The target is a CBS domain-containing protein from Gammaproteobacteria, and the chain used here may be one domain of a longer protein. CBS domains commonly occur in pairs, and many of them bind adenine nucleotides.

Target sequence: MSISHIMTHRNKLVTTTADASLASLRDVFAKARFQHVPVTDASNRLVGIVSVKDYFRELSPVMDAATDPAVGLFIRSRKVLQVMVSPVITITEQTTVKQAAALLLQHNISCLPVVDEQKHLLGIVSWKDILRAALTKPAPANTPG

The binder is a small protein of 81 residues, built mainly from two long helices, and it starts out like this.

Starting binder: SSSSSRRFREQMEEFNAAYDKLIRRLIRVVLAFFADDDDDSSSSSSRRRRERLRRELRELYRKIERVNSEMRDLLRRFFSR

Backbone model:
Amino acid sequence: MSISHIMTHRNKLVTTTADASLASLRDVFAKARFQHVPVTDASNRLVGIVSVKDYFRELSPVMDAATDPAVGLFIRSRKVLQVMVSPVITITEQTTVKQAAALLLQHNISCLPVVDEQKHLLGIVSWKDILRAALTKPAPANTPG
Amino acid sequence: SSSSSRRFREQMEEFNAAYDKLIRRLIRVVLAFFADDDDDSSSSSSRRRRERLRRELRELYRKIERVNSEMRDLLRRFFSR
Repeated sequence: MSISHIMTHRNKLVTTTADASLASLRDVFAKARFQHVPVTDASNRLVGIVSVKDYFRELSPVMDAATDPAVGLFIRSRKVLQVMVSPVITITEQTTVKQAAALLLQHNISCLPVVDEQKHLLGIVSWKDILRAALTKPAPANTPG
Repeated sequence: SSSSSRRFREQMEEFNAAYDKLIRRLIRVVLAFFADDDDDSSSSSSRRRRERLRRELRELYRKIERVNSEMRDLLRRFFSR
């Protein structure tokens, strides 16, 4: 059981860029079923990650102090760079599922981008992928991957 | 800020807290499941405990997906006003 077998592969991911507007994340989170969006550069290198949780943490002070039109202006003017988490805790295809699960718990996070040696994004392993692996594994002898 | 904006924020914060707690619990159960298989996976008591852990994982999955759905619905309502 390897990371590359369980991960959501890059070609199935929705990603964003650091210079994209915060308004673009609203549409992704409200209309798609993603809880996390990787942030990549033009060469597909991972530079950050944004969750629905991080998105709302940034909005909370503005929502207290501003009217609805001011919130709209705020999200149009802010960039993904200003809300993303960076550096990102990542794994490789050589990481085991058990190691990935331990990292999720250790860092209190729910997904891990998978990258190569040059930090190109290969995929994401989420809690769903780890759960699916645990439920479909018949009887692991459990060698480190 | 209006009372409707405060209610939305409080609901979202409650959902995020519930989500975080459920995720942590789910990951702990997965790690227990893998540790149990490393020890004695062939005994009937070990198999029975492993099946209980699988049931708990399925229940946690359903709870987490319900929280995710509620958060998505709340987001849609907030941004549609």

The site on the target is mostly helical, with some loop residues. It has oily and aromatic patches (Phe29, Tyr55, Phe56, Met63, Leu104, Leu105, Trp127, Leu131), basic residues (Arg26, Arg33, Lys53, Lys98, Lys128) and acidic ones (Asp64, Asp68). All structures and outcomes below are computed, and no experiment has tested them. Each trial is compared with the reference, meaning the best-predicted design up to that point. Try to answer each question before reading on.

On the binder's first helix, Phe8 sits against target Phe56 and Met63, while Ile23 sits against Ser110 and Trp127. Is the variant with phenylalanine 8 to tyrosine and isoleucine 23 to glutamate worse at binding than the reference? Yes, it is predicted to be worse, and the reference stays. The modelled pose is too uncertain to read new contacts from. A likely factor is the charged glutamate replacing an oily side chain beside Trp127, though the two mutations can't be separated.

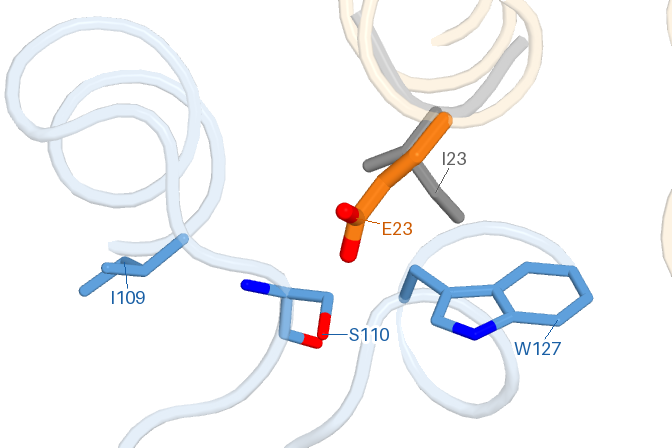
Close-up of isoleucine 23 to glutamate laid onto the earlier design's pose, with the old side chain gray, the new one orange and target residues Ile109, Ser110 and Trp127 blue. The close-ups each come from a single predicted structure, whose polar contacts are dashed; the text follows the consensus of the predictions, so the two can differ.

On the second helix, the binder's Ile64 touches target Trp127, and Phe79 covers Arg26, Tyr55 and Phe56. Could you give a verdict on isoleucine 64 to valine with phenylalanine 79 to valine: a help, a hindrance, or neither? A hindrance, by prediction, so neither mutation is kept. Again the pose is not reliable enough to list contacts. Both new side chains are smaller, which probably leaves less oily surface to bury.

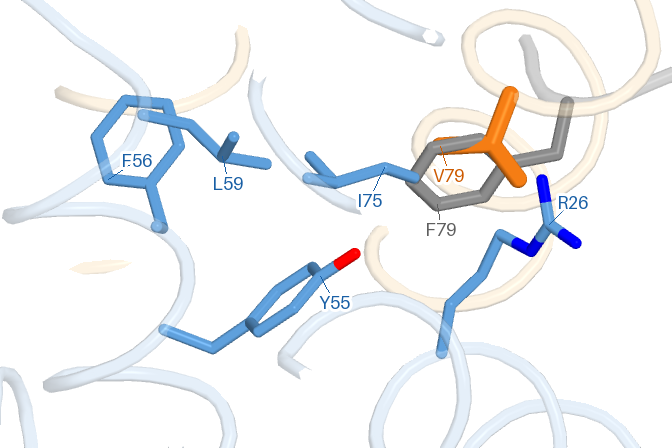
Close-up of phenylalanine 79 to valine, with target residues Arg26, Tyr55, Phe56, Leu59 and Ile75.

The next mutation comes alone: isoleucine 27 to leucine, in the first helix, where the isoleucine meets target Ala101, Leu104 and Leu105. Relative to the reference, is this variant a tighter or a looser binder? Tighter, according to the prediction, and leucine 27 is carried forward. Leu27 keeps Leu104 and Leu105 but loses Ala101, so its own contacts don't explain the gain. Elsewhere, the binder's Asp37 picks up a salt bridge with target Lys137, which may contribute.

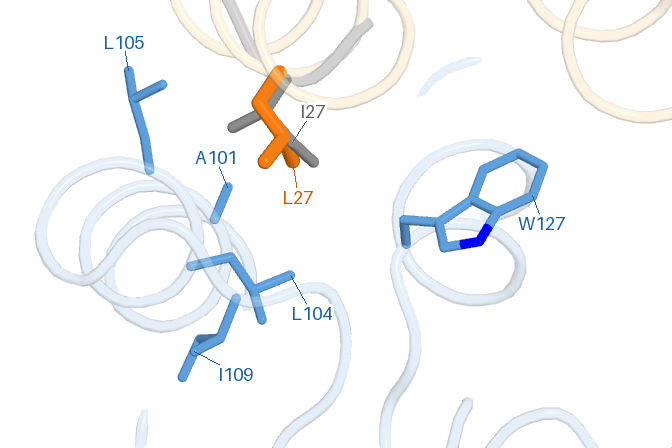
Close-up of isoleucine 27 to leucine, with target residues Ala101, Leu104, Leu105, Ile109 and Trp127.

Binder Arg28 rests on target Leu105, and Ile64 is still against Trp127. Would arginine 28 to histidine together with isoleucine 64 to valine hurt the binder's grip? Yes, binding is predicted to weaken, and the reference is unchanged. His28 still reaches Leu105 and Val64 still reaches Trp127, so the contacts alone don't account for the loss. Valine's smaller size may matter.

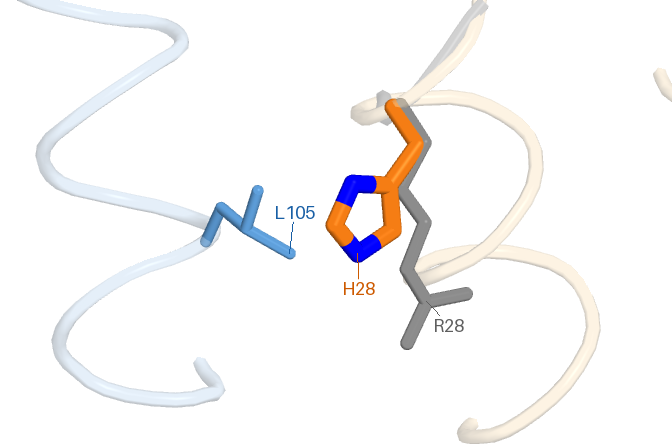
Close-up of arginine 28 to histidine, with target residue Leu105.

Near the start of the first helix, the binder's Ser5 has no steady partner on the target. On the second helix, Asn68 makes only faint contact with Gln35 and Trp127. If the reference acquires serine 5 to phenylalanine and asparagine 68 to glutamate, which direction would binding move? Upward, and by a large predicted margin; both mutations are carried forward. Phe5 now lies against target Ser60 and Met63, and Glu68 forms a salt bridge with Lys128. New aromatic surface and a well-matched charge are plausible reasons, but the trial can't say how much each adds.

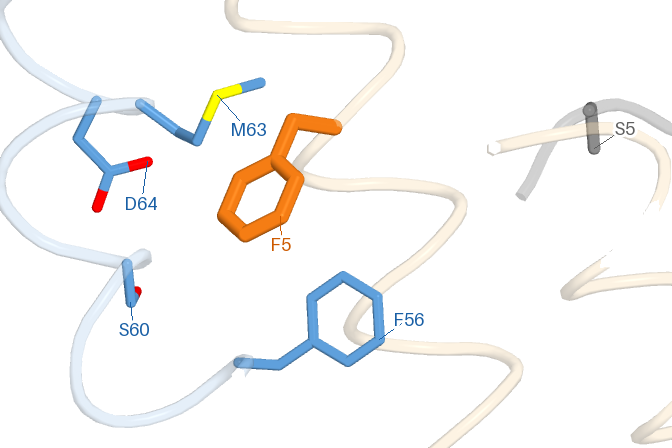
Close-up of serine 5 to phenylalanine, the old binder laid onto the new pose, with target residues Phe56, Ser60, Met63 and Asp64.

Binder Phe34 lies against target Val97, Lys98, Ala134 and Lys137, and Tyr61 against Trp127 and Leu131. I'm tempted to drop phenylalanine 34 to tyrosine with tyrosine 61 to arginine from the panel. Would that mean missing a better binder? No, the variant is predicted to bind about the same, and the reference stands. Tyr34 keeps all its partners except Lys137, and Arg61 keeps Leu131 but not Trp127. Tyrosine's ring probably preserves most of the contact at position 34.

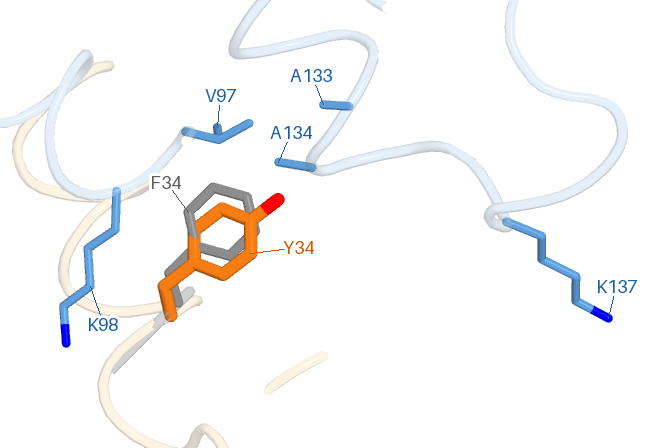
Close-up of phenylalanine 34 to tyrosine, with target residues Val97, Lys98, Ala133, Ala134 and Lys137.

Binder Phe33 touches target Ala134 and Lys137, and Ile64 touches Trp127. Is the variant with phenylalanine 33 to leucine and isoleucine 64 to glutamate worse than the reference? Yes, it is predicted to be worse, and it is set aside. Leu33 keeps only Ala134, while Glu64 stays beside Trp127. A charged side chain is probably a poor swap for an oily one there, though leucine 33 could share the blame.

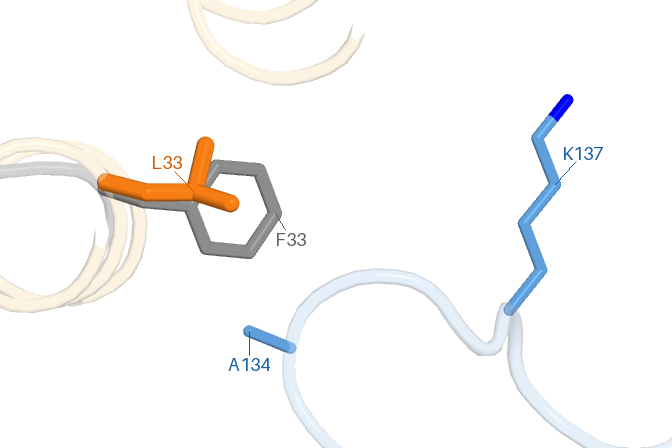
Close-up of phenylalanine 33 to leucine, with target residues Ala134 and Lys137.

In the reference, binder Ile23 now touches only Trp127 on the target, and Arg76 on the second helix has no steady partner. What is your verdict on isoleucine 23 to leucine with arginine 76 to glutamine: a help, a hindrance, or neither? A help, the prediction says, and both mutations are carried forward. Leu23 touches Ser110 as well as Trp127, while Gln76 still touches nothing steadily. Leucine's slightly different shape may suit this spot, but the pairing leaves that unproven.

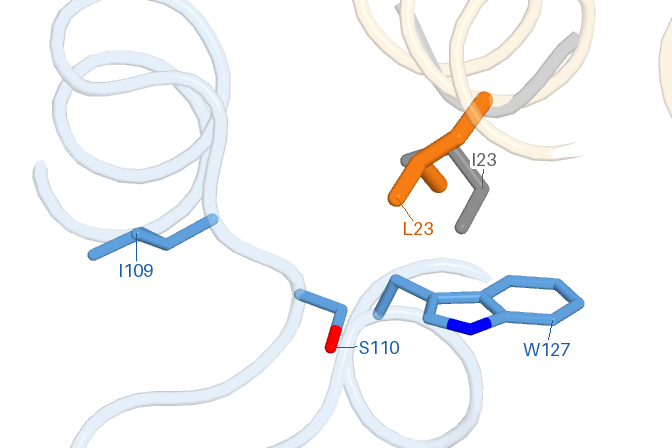
Close-up of isoleucine 23 to leucine, with target residues Ile109, Ser110 and Trp127.

Binder Phe8 now meets target Phe56, and Tyr61 meets Trp127 and Leu131. With phenylalanine 8 to isoleucine and tyrosine 61 to arginine, is the variant a tighter or a looser binder than the reference? Neither; predicted affinity matches, and the reference stays. Ile8 touches Phe56 and Met63, and Arg61 holds both of tyrosine's partners. Isoleucine is still oily, which probably suits these neighbors well enough.

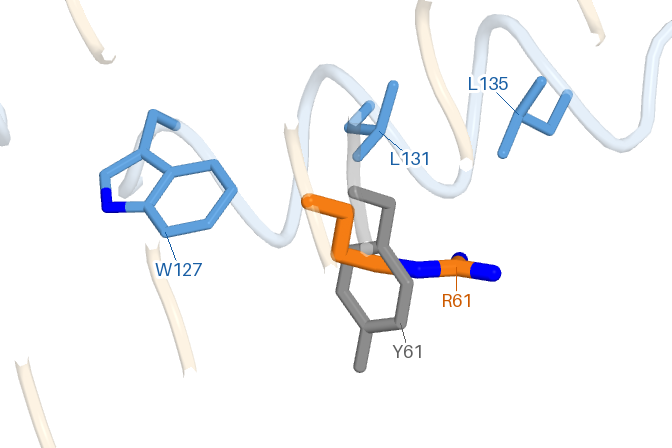
Close-up of tyrosine 61 to arginine, with target residues Trp127, Leu131 and Leu135.

Binder Leu26 sits against target Trp127, and Glu68 holds its salt bridge with Lys128. Would leucine 26 to glutamine plus glutamate 68 to arginine hurt the grip on the target? Yes, severely, by prediction, and neither is kept. The pose is too uncertain to show new contacts. Arginine would bring positive charge toward a positive lysine, and glutamine is more polar than leucine, so either mutation could be costly.

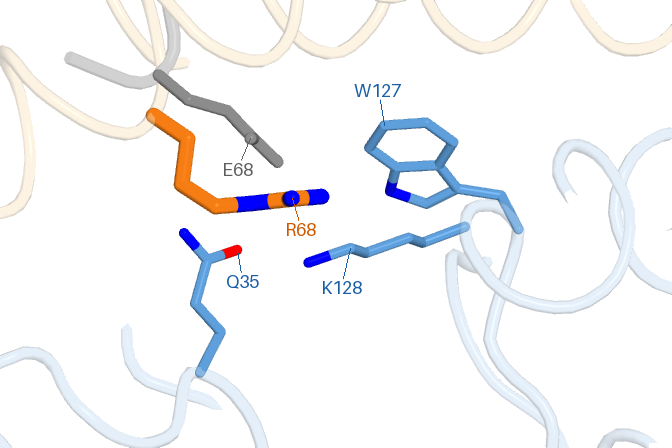
Close-up of glutamate 68 to arginine, with target residues Gln35, Trp127 and Lys128.

Binder Ser2 only grazes target Met63 and Asp64, whereas Glu65 forms a salt bridge with Lys128. Suppose the reference acquires serine 2 to alanine and glutamate 65 to leucine: which way would binding move? Probably nowhere; it is predicted to stay flat, and the reference holds. Ala2 grazes the same two residues, and Leu65 has only slight contact with Lys128. The binder's Glu68, also paired with Lys128, may cover for the lost charge.

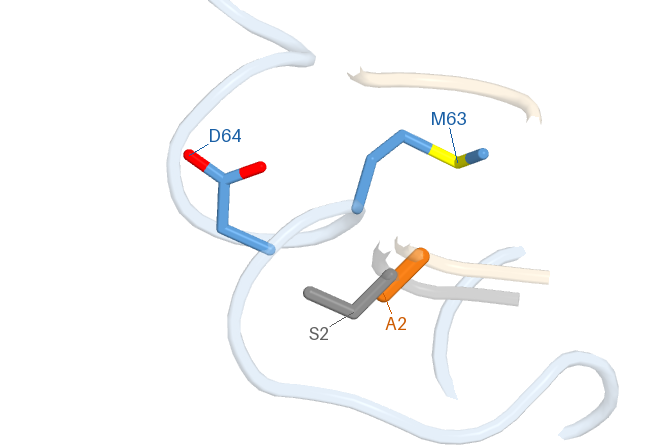
Close-up of serine 2 to alanine, with target residues Met63 and Asp64.

Binder Phe33 rests on target Ala134, and Tyr61 on Trp127 and Leu131. Would dropping phenylalanine 33 to methionine with tyrosine 61 to threonine mean missing a better binder? No, it is expected to bind about the same, so the reference remains. Met33 has only a light touch on Ala134, and Thr61 keeps Leu131 alone. Both positions seem to tolerate thinner contact, at least in this pairing.

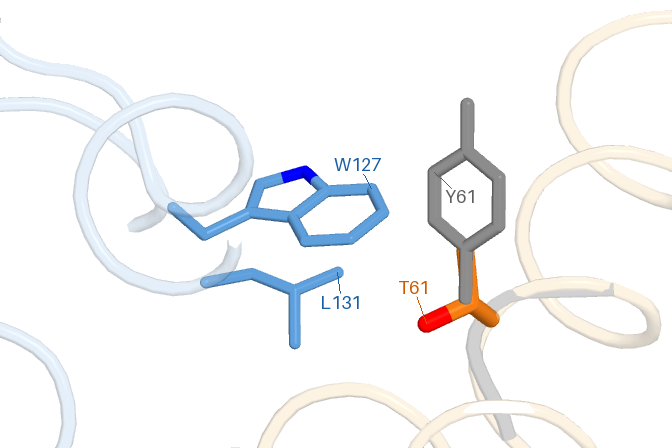
Close-up of tyrosine 61 to threonine, with target residues Trp127 and Leu131.

Binder Phe5 covers target Phe56, Ser60 and Met63, while Val30 has light contact with Ala101, Ile130, Leu131 and Ala134. Is the variant with phenylalanine 5 to methionine and valine 30 to leucine worse than the reference? No, the two are predicted to be comparable, and the reference stays. Met5 touches Met63 and Val71, and Leu30 settles against Ile130 and Leu131. Both newcomers are oily, which may be why little changes overall.

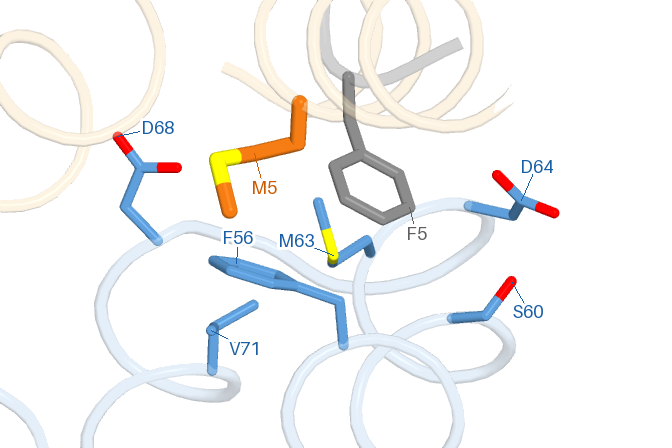
Close-up of phenylalanine 5 to methionine, with target residues Phe56, Ser60, Met63, Asp64, Asp68 and Val71.

Binder Ser2 still grazes Met63 and Asp64, and Leu75 on the second helix sits against target Val52 and Phe56. Serine 2 to valine with leucine 75 to isoleucine: a help, a hindrance, or neither? Neither, really, by prediction, and the reference is unchanged. Val2 makes the same faint contacts, and Ile75 keeps Val52 but not Phe56. Leucine and isoleucine are equally oily and alike in size, which fits the flat result.

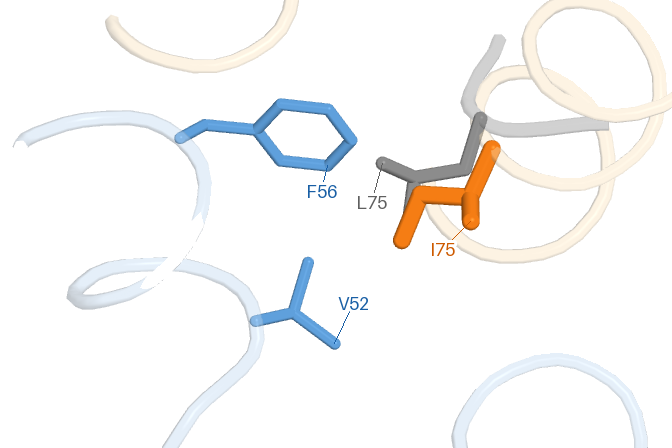
Close-up of leucine 75 to isoleucine, with target residues Val52 and Phe56.

Binder Arg28 lies on target Leu105, and Arg72 lies against Arg33, a residue of like charge. Is the variant with arginine 28 to tyrosine and arginine 72 to histidine a tighter or a looser binder? Neither; the prediction puts it level with the reference, which stays. Tyr28 makes only faint contact with Leu105, and His72 still touches Arg33. Histidine usually carries less positive charge than arginine, yet no net gain appears.

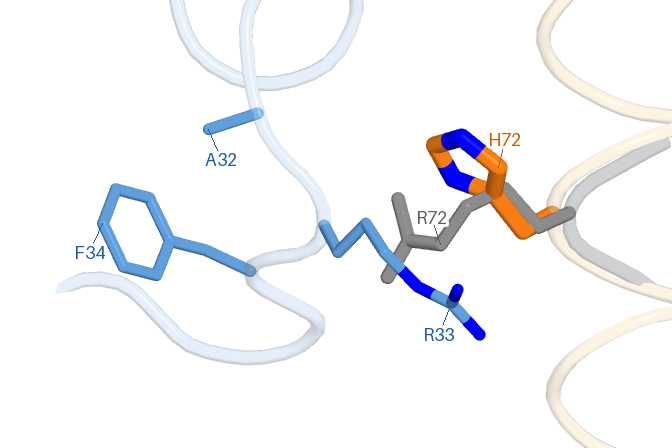
Close-up of arginine 72 to histidine, with target residues Ala32, Arg33 and Phe34.

Binder Val30 has its light contacts with Ala101, Ile130, Leu131 and Ala134, and Ile64 sits against Trp127. Would valine 30 to leucine with isoleucine 64 to serine hurt the binder's grip? Yes, it is predicted to weaken binding greatly, and neither is kept. Leu30 rests on Ile130 and Leu131, and Ser64 still touches Trp127, but the binder's Tyr61 loses that tryptophan. Leucine 30 held level alongside another mutation earlier, so suspicion falls on the small, polar serine, without proof.

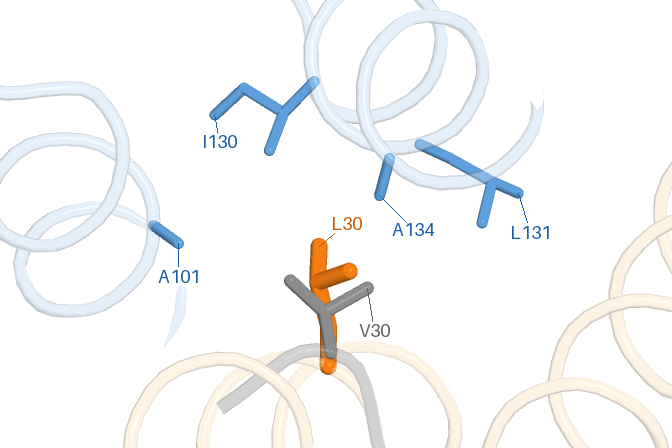
Close-up of valine 30 to leucine, with target residues Ala101, Ile130, Leu131 and Ala134.

The overall best is therefore the design carrying phenylalanine 5, leucine 23, leucine 27, glutamate 68 and glutamine 76. It is predicted to bind far better than the starting binder.

Final binder: SSSSFRRFREQMEEFNAAYDKLLRRLLRVVLAFFADDDDDSSSSSSRRRRERLRRELRELYRKIERVESEMRDLLQRFFSR

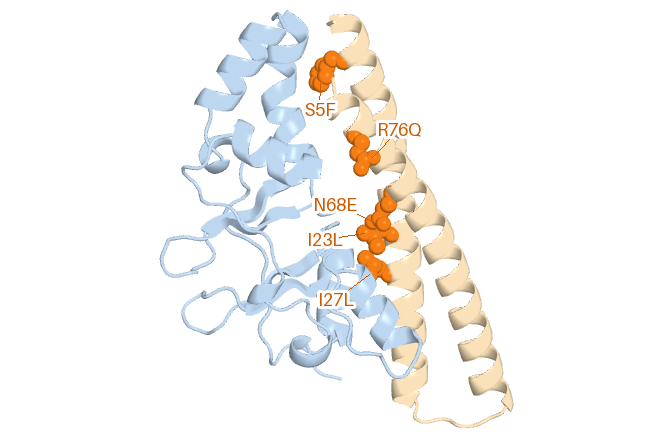
The whole final complex, target pale blue and binder pale orange, with the side chains that differ from the start shown as orange spheres.

What does this target want from a binder? The predictions favor oily side chains around Trp127. Leucine does well at binder position 23 and is present at 26, and isoleucine looks worth keeping at 64, where valine, glutamate and serine all sit in weaker variants, though never alone. Leucine at 27, against Leu104 and Leu105, has the clearest support, because it was tried by itself. Near Phe56 and Met63, position 5 favors a large oily residue: phenylalanine arrives with a large gain, and methionine holds level. Position 8 accepts isoleucine, and position 79 probably wants its phenylalanine. Close to Lys128, the predictions favor a negative charge at 68, while glutamate 65 looks replaceable when 68 is in place. Position 61 is forgiving, with arginine and threonine both holding level. The things to avoid are charged or polar side chains facing Trp127, trimmed side chains at 64, and positive charge beside Lys128. Most of these mutations were tried in pairs, so they are best treated as leads to test one at a time.